The binder covers a mixed surface on the tRNA-binding domain of the phenylalanine--tRNA ligase beta subunit from Synechococcus elongatus. This surface is built mostly from strands and loops, with aliphatic side chains lying among arginines, lysines and a few acidic residues.

Target sequence: RTWAAGVVVGRVLEREQHPNADRLSVCQVEIGQAEPVTIVCGASNVRADIWVAVATLGSYLPCIDLKLKPTKLRGVRSEGMICSLSELGLTKESEGIHIFPEDAGLQAGQPVG

Starting binder, a helical miniprotein of 69 residues: QDLEEVFSKDNFFAKFMEILLLIQDTGSIEEAIEQAIEDNIDEYKENGYYDEFIRLVEYLRKKLEKFFQ

Backbone model:
């Protein structure tokens, strides 16, 4: 399986409970663009101040065979996807979103590799 | 009936994303589908799109099961 094009390292700046969905979080994520983007996430392990893998708009998501586009999820516009390794096709299984080590020298917007 | 025609491309994509996010939480396609039905069924019954919603969910289940096989 191959990496989805356009997946970058992101830094979750803020996480809050989605106002209309108990199982979803609304996150503000730095992905190397001029402004942080809003991303709705379903994983229970998402929290502020972590490094994550972010599929950016226009990325091909092999798990749904579609390109990622801006999506309103229960009234909140989401502009990306915080990914697990299995959703990216890199493993057969994973638990929650992938969180990179804090001491890996990461920068928001760098390609995931 | 064509699912994409009943649900606009954006609504169809939004339901794919919603279910994918529920898989992130549950780790199970079956549990994610059950939760998606619970989360949405009352709205679609009220709007008269219940049968179309169920067909969309079954389409998504089959697509996701093929990927995670």
């Amino acid at each position: 399986r191959t990496w989805a094009a356009g997946v970058v390292v992101g830094r979750v700046l803020e996480r809050e409970q989605h106002p209309n969905a108990d199982r979803l979080s609304v996150c503000q994520v730095e992905i190397g663009q001029a402004e942080p983007v809003t991303i709705v996430c379903g994983a229970s392990n998402v929290r502020a101040d972590i490094w994550v893998a972010v599929a950016t708009l226009g990325s091909y998501l092999p798990c749904i065979d579609l390109k990622l586009k801006p999506t309103k999820l229960r009234g909140v516009r989401s502009e990306g996807m915080i990914c697990s390794l299995s959703e990216l096709g890199l493993t057969k299984e994973s638990e929650g979103i992938h969180i990179f080590p804090e001491d890996a020298g990461l920068q928001a917007g760098q390609p995931v590799g | 009936q064509d699912l994409e025609e009943v649900f606009s491309k954006d609504n169809f994509f939004a339901k794919f994303m919603e279910i994918l996010l529920l898989i992130q939480d549950t780790g199970s396609i079956e549990e994610a589908i059950e939760q998606a039905i619970e989360d949405n069924i009352d709205e679609y019954k009220e709007n008269g799109y219940y049968d179309e919603f169920i067909r969309l969910v079954e389409y998504l289940r089959k697509k996701l099961e093929k990927f995670f096989q």

Helix 2 of the starting binder supplies most of the contacts, with help from helices 3 and 4. All structures and outcomes here are computed, and none has been confirmed by experiment. Mutations are always in the binder, and each mutant is built on and compared with the baseline, the best design up to that point.

## Mutant 1: F13Q

Against the baseline, F13Q is predicted to leave binding about unchanged. F13, on helix 2, lies across target L66 through K69 and T71. Glutamine keeps the packing on L66 and K69 and hydrogen bonds to T71 and the K69 backbone, so polar contacts may compensate for the lost ring. The starting design remains the baseline.

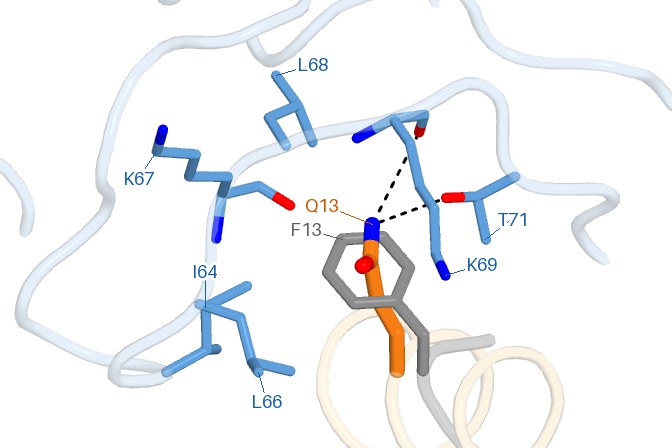
F13Q is shown with the old side chain in gray, the new one in orange and target residues, including L66, K69 and T71, in blue. Throughout, dashed lines are the polar contacts of just the one model drawn; a bond that most other predictions lack is treated as absent in the text.

## Mutant 2: F13I, E18R

With F13I and E18R, the binder is expected to bind the target far less readily. The first replaces a broad ring with a branched side chain, and the second reverses the charge of a helix 2 residue that pairs with target R74. Repulsion is plausible, but the mutant cannot be placed reliably and neither mutation is isolated. Both are discarded.

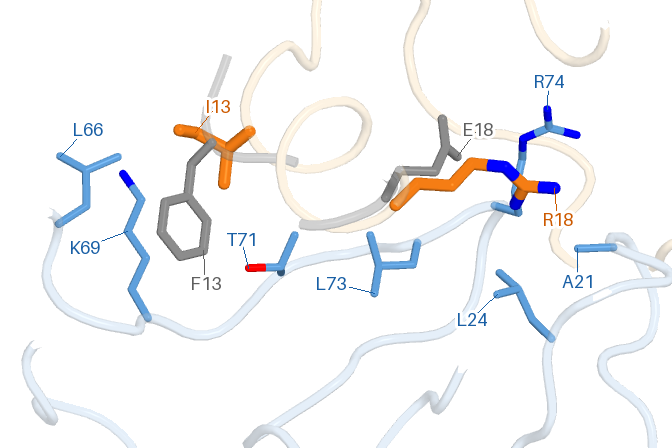
F13I and E18R are overlaid on the baseline pose near target L66, T71 and R74.

## Mutant 3: F13I, F16Y, Q24S

F13I, F16Y and Q24S together appear to impair predicted binding severely. In the baseline, F16 rests on target I64 and L66, while Q24 hydrogen bonds to target E87 and the backbone of G42 and I82. Serine is probably too short for that network, although F13I, shared with the previous mutant, may also contribute. No dependable pose emerges, and the set is dropped.

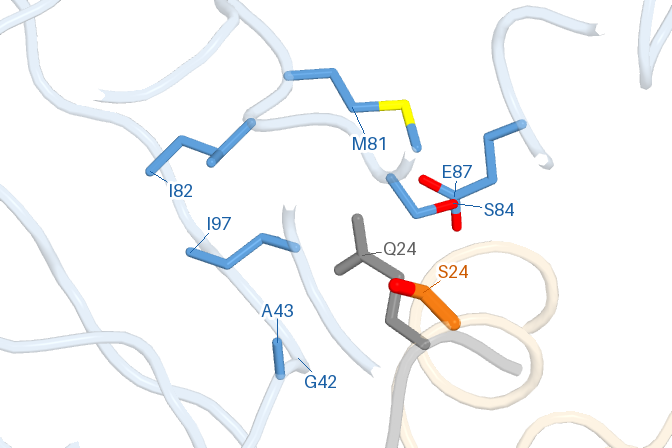
Q24S is overlaid on the baseline pose beside target G42, I82 and E87.

## Mutant 4: E18Q, F67I, F68S

Introducing E18Q, F67I and F68S sharply lowers predicted affinity. E18Q neutralizes the partner of target R74. The other mutations remove helix 4 rings, of which F67 contacts target P62, C63 and G89, and F68 contacts target S86. The mutant's placement is too uncertain to show which loss matters, and the baseline stands.

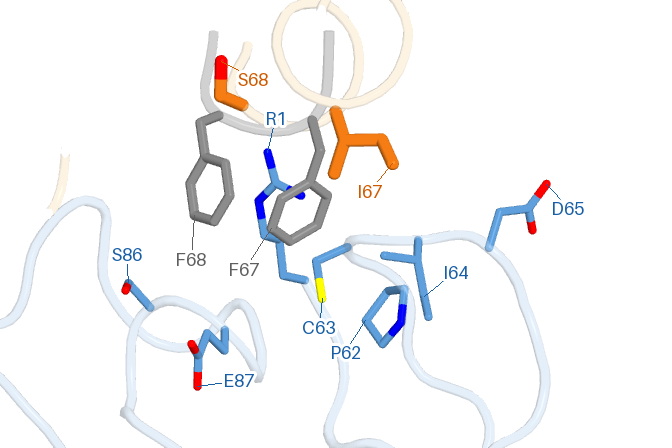
F67I and F68S are overlaid on the baseline pose near target P62, C63 and S86.

## Mutant 5: A14E, F67D

A14E and F67D leave the design a weaker binder in the prediction. Glutamate reaches target T71 and K72, which A14 on helix 2 only grazes. Aspartate 67 retains target C63 but loses P62 and G89, and the salt bridge from binder D10 to target K69 disappears. A carboxylate may be costly on that largely nonpolar patch. Neither mutation is kept.

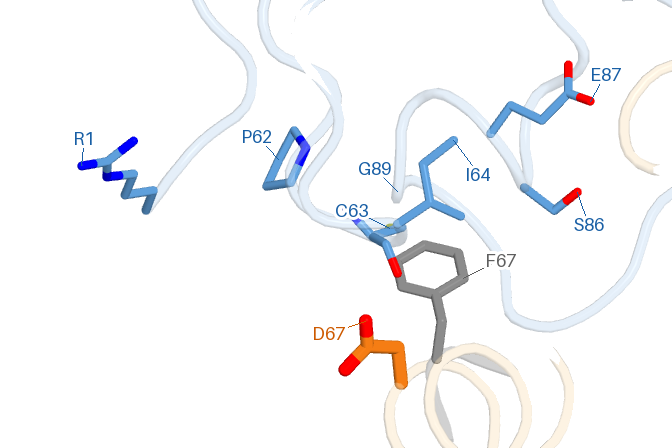
F67D is shown beside target P62, C63 and G89.

## Mutant 6: A14V, Q35H

The binder is modified through A14V and Q35H, and its computed affinity holds roughly steady. Valine settles against target T71, while histidine on helix 3 reproduces the hydrogen bond and packing of Q35 with target R23. Nearby hydrophobic contacts rearrange, with binder F12 taking over target L66 from F13 and F16. The baseline is unchanged.

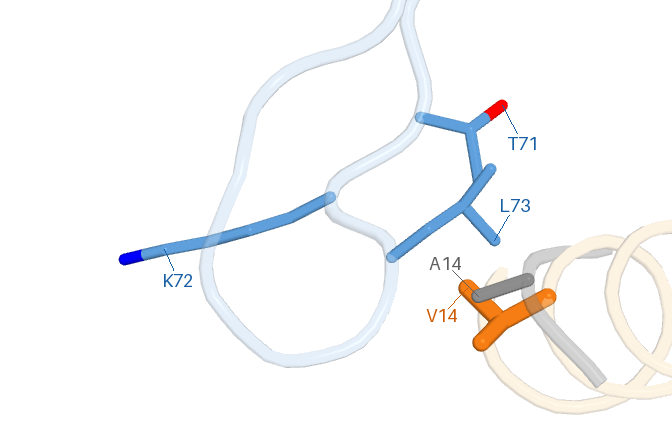
A14V is shown beside target T71, K72 and L73.

## Mutant 7: K9E, F13H, F16Y

Against the baseline, K9E, F13H and F16Y are predicted to make a far better binder. H13 hydrogen bonds to target T71 and the K67 backbone while still packing against K69 and T71. Y16 keeps target L66 and adds a hydrogen bond to the I64 backbone. Binder M17 shifts from target L68 and M81 to L66, T71 and L73, and binder E18 loses its salt bridge to target R74 but stays against it.

Position 9 hardly reaches target K69 in either form. The gain therefore probably comes from rings that both pack and satisfy backbone polar groups, although no mutation is isolated. This mutant becomes the baseline.

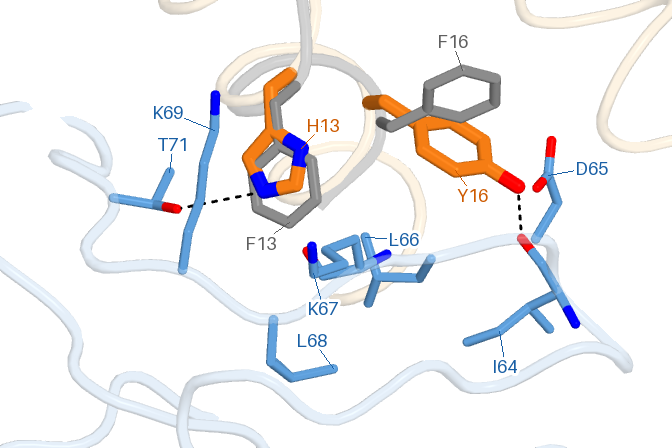
F13H and F16Y are shown with target I64, L66, K67, K69 and T71.

## Mutant 8: E18M

Carrying E18M, the binder is expected to bind less readily. Methionine keeps the contact with target R74 and adds L24 and L73, yet the wider packing does not pay. An acid beside R74 may be useful even without a direct salt bridge. E18 is retained.

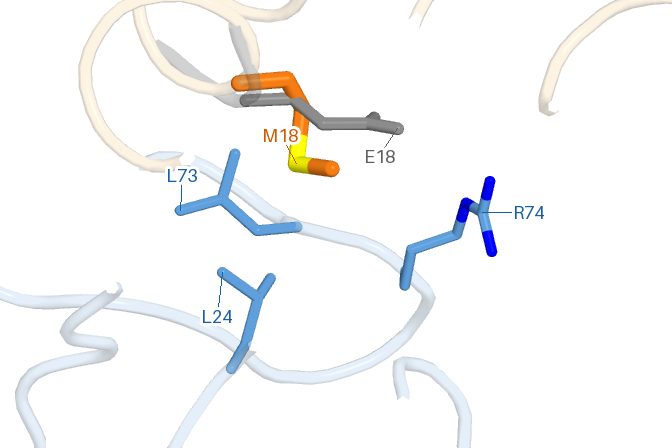
E18M is shown with target L24, L73 and R74.

## Mutant 9: E18S

E18S appears to impair modelled binding. Serine falls short of target R74 and only brushes L73, and binder N40 loses its hydrogen bond to R74. Since a long nonpolar residue and a short polar one both do worse, the lost negative charge is a plausible common cause. The baseline stands.

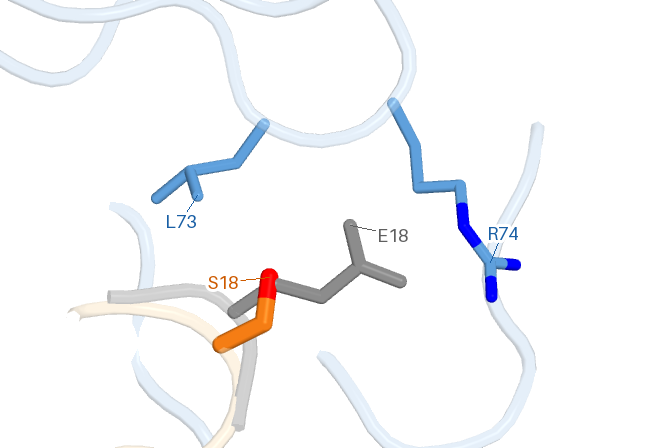
E18S is shown with target L73 and R74.

## Mutant 10: A14Y, Q35W, K63N

Introducing A14Y, Q35W and K63N greatly lowers predicted affinity. Tyrosine and tryptophan lie against target T71 and R23, respectively, but asparagine gives up the salt bridge from helix 4 to target D65. Binder H13 also loses its bond to the target K67 backbone, perhaps disturbed by its bulky new neighbor. Either loss could contribute, and all three mutations are discarded.

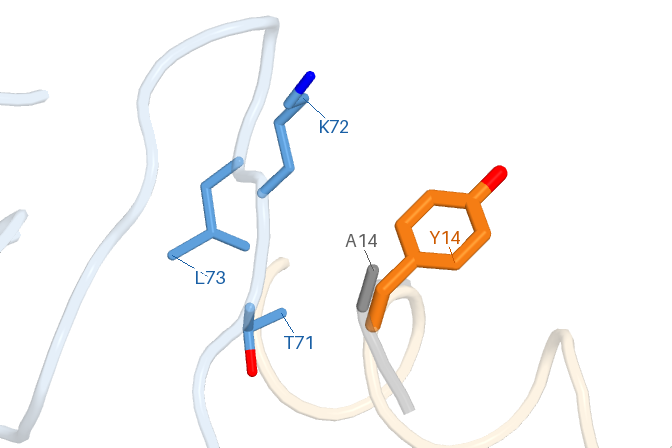
A14Y is shown beside target T71, K72 and L73.

## Mutant 11: K63R

K63R leaves a binder predicted to be about equally good. Arginine preserves the salt bridge to target D65 and hydrogen bonds to that residue's backbone. Either long, positively charged side chain seems to serve here, and the baseline keeps lysine.

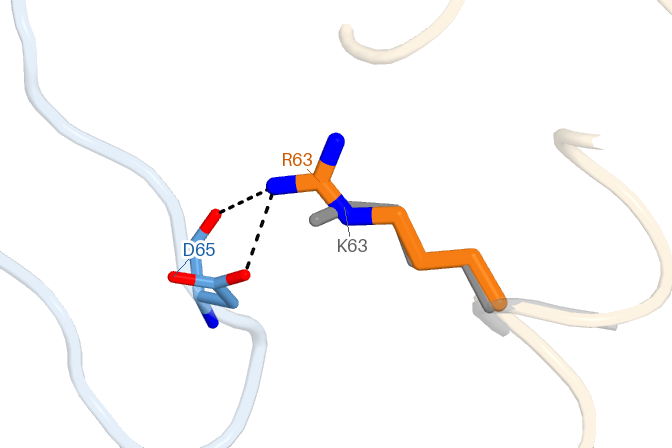
K63R is shown with target D65.

## Mutant 12: H13P

The binder is modified through H13P, and its computed affinity falls steeply. Proline cannot reproduce the histidine hydrogen bonds to target K67 and T71 and makes little contact at all. The salt bridge from binder D10 to target K69 goes too. Lacking a backbone NH, proline may also distort helix 2. H13 stays.

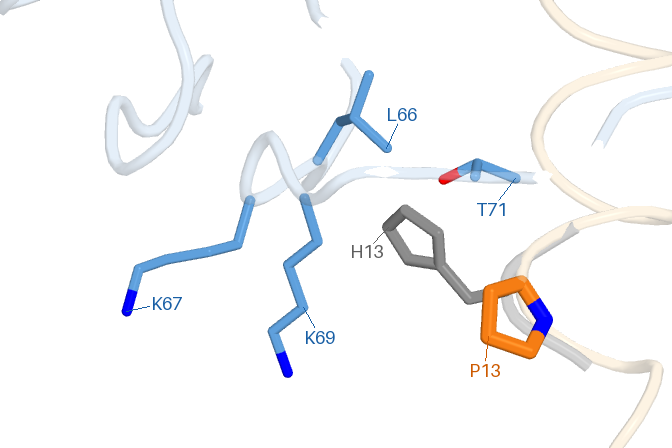
H13P is shown with target L66, K67, K69 and T71.

## Mutant 13: L21F, L22D, F68H

Against the baseline, L21F, L22D and F68H are predicted to make a poorer binder. On helix 2, F21 extends from target V40 to L24, G42 and L73, and D22 forms a salt bridge with target R23. However, binder Q24 loses its hold on target G42 and A43, possibly crowded by the new ring, and H68 gives up the packing of F68 on target I64. The set is dropped.

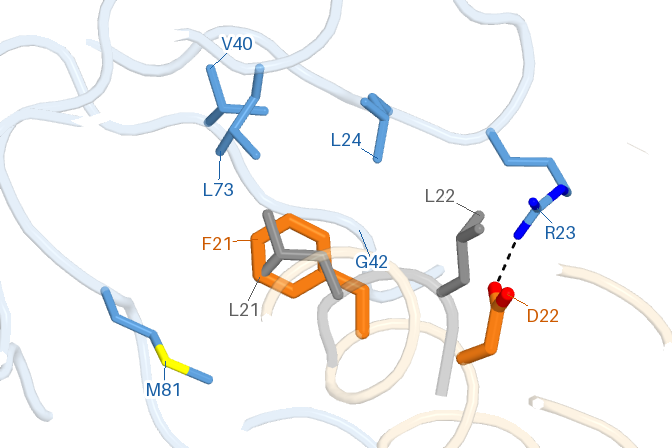
L21F and L22D are shown with target R23, L24, V40 and G42.

## Mutant 14: D25G, E38R

With D25G and E38R, the binder is expected to bind more readily. Glycine on helix 2 keeps the main-chain hydrogen bond to target G42 but loses the salt bridge to R23. On helix 3, R38 brings a positive charge near that same target arginine, where E38 has no stable contact. Both changes look unfavorable, so the contacts do not explain the gain. The pair enters the baseline.

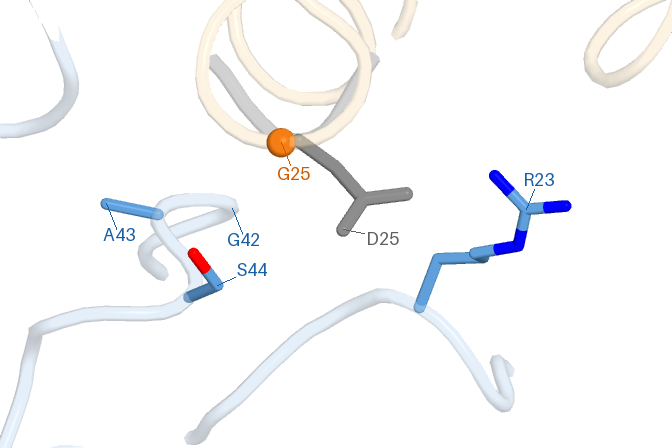
D25G is shown with target R23, G42, A43 and S44.

## Mutant 15: E18G

E18G appears to impair predicted binding. Glycine abandons target R74, and binder M17 slips off target L66. Glycine may loosen the helix, but the result also agrees with the methionine and serine mutants in suggesting a role for the charge. E18 is retained.

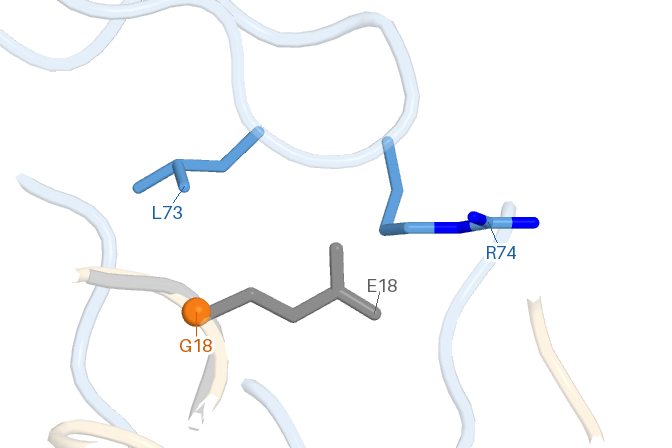
E18G is shown with target L73 and R74.

## Mutant 16: H13Y, Q35K

Introducing H13Y and Q35K keeps predicted affinity about the same. Tyrosine covers target L66, K69 and T71 and hydrogen bonds to the K67 and K69 backbone, combining packing and polarity as histidine does. K35 pairs with target D22 but sits near target R23, so attraction and repulsion may cancel. Neither mutation is carried forward.

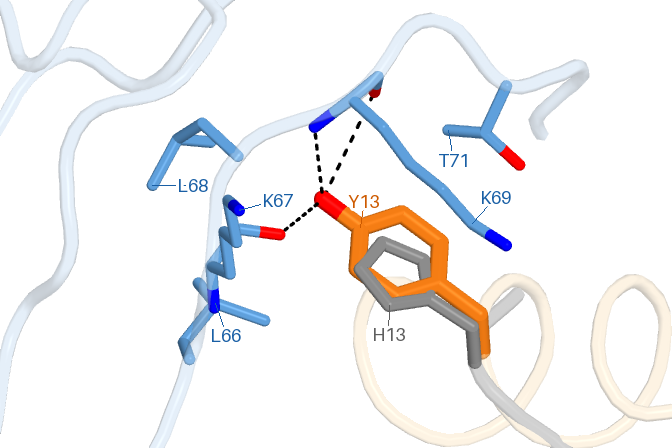
H13Y is shown with target L66, K67, K69 and T71.

## Mutant 17: F67I

F67I leaves the design a stronger binder in the prediction. In this baseline, F67 spans target C63, I64 and D65, whereas isoleucine rests on I64 alone. A compact aliphatic group may fit better, although the contacts give no clear reason. The poor result of mutant 4 thus probably reflects its other mutations or its different background. F67I joins the baseline.

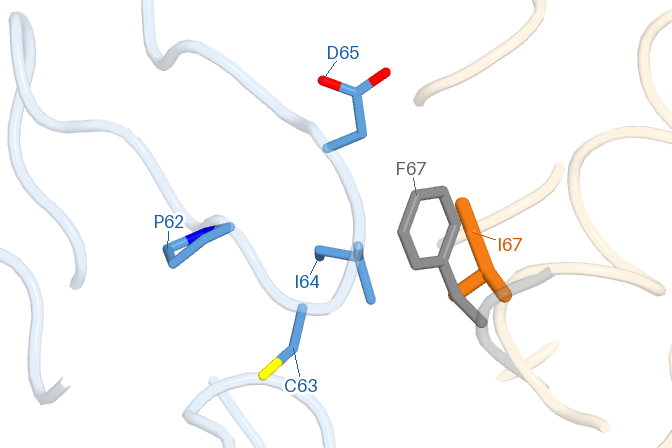
F67I is shown with target P62, C63, I64 and D65.

## Mutant 18: L20D, E43H

The binder is modified through L20D and E43H, and its modelled affinity falls. L20 on helix 2 nestles against target I64 and L66, whereas aspartate leaves them and lies beside the negatively charged target E87. Position 43 on helix 3 makes little contact in either form, so L20D is the likelier cause. Both are discarded.

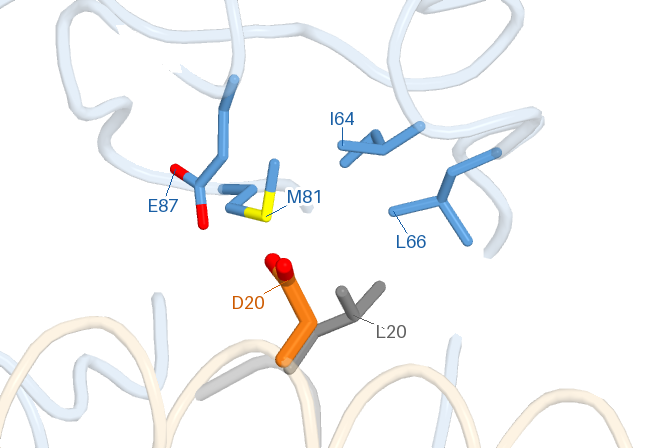
L20D is shown with target I64, L66, M81 and E87.

## Mutant 19: D10A, L22A, Q35D

Against the baseline, D10A, L22A and Q35D are predicted to give a poorer binder. The alanines remove the salt bridge to target K69 and the leucine packing on target R23. D35 pairs with R23, and binder D39 with target R74, but the hydrogen bonds from binder D39 and N40 to R74 are lost. The new charge pairs apparently fail to compensate, and the baseline stands.

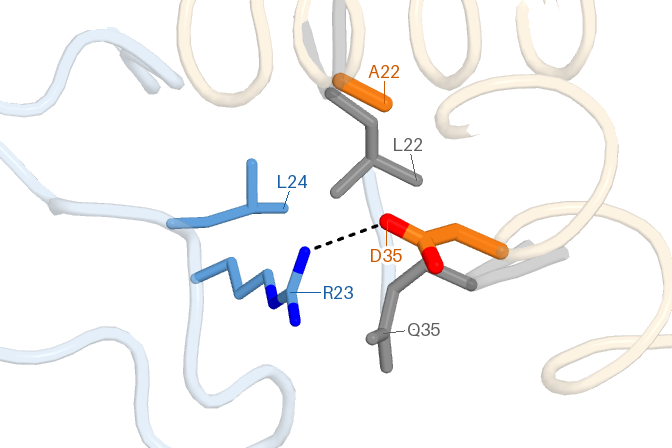
Q35D and L22A are shown with target R23 and L24.

## The final design and what the target favors

The best design is mutant 17, which carries K9E, F13H, F16Y, D25G, E38R and F67I. It is predicted to bind far better than the starting design, and its interface is modelled with confidence.

Final sequence: QDLEEVFSEDNFHAKYMEILLLIQGTGSIEEAIEQAIRDNIDEYKENGYYDEFIRLVEYLRKKLEKIFQ

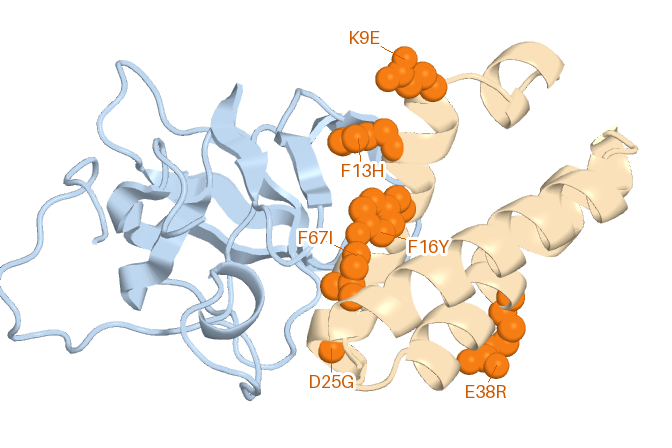
The final complex is shown with the target in pale blue, the binder in pale orange and the side chains that differ from the start as orange spheres.

The predictions favor a helix 2 that combines packing with hydrogen bonds to the target backbone. Polar rings at binder positions 13 and 16 do this along target I64 to T71, with histidine or apparently tyrosine suiting 13 and tyrosine suiting 16. Binder M17, L20 and L21 supply nonpolar side chains for target L73, I64, L66 and V40, and the long amide of binder Q24 reaches target G42, I82 and E87. On helix 4, isoleucine is preferred to phenylalanine at 67.

Around this center, the predictions favor keeping binder E18 beside target R74 and, less certainly, an acid at 10 for target K69 and a long basic residue at 63 for target D65. A salt bridge to target R23 appears dispensable, since the best design packs binder L22 and Q35 against it and has glycine at 25.

The changes to avoid are proline at 13 and replacement of E18. On the weaker evidence of combined mutations, the predictions also disfavor isoleucine at 13, aspartate at 20 or 67, a short side chain at 24, and large rings at 14 or 21, where added contact comes with the loss of a neighbor's hydrogen bond to the target backbone.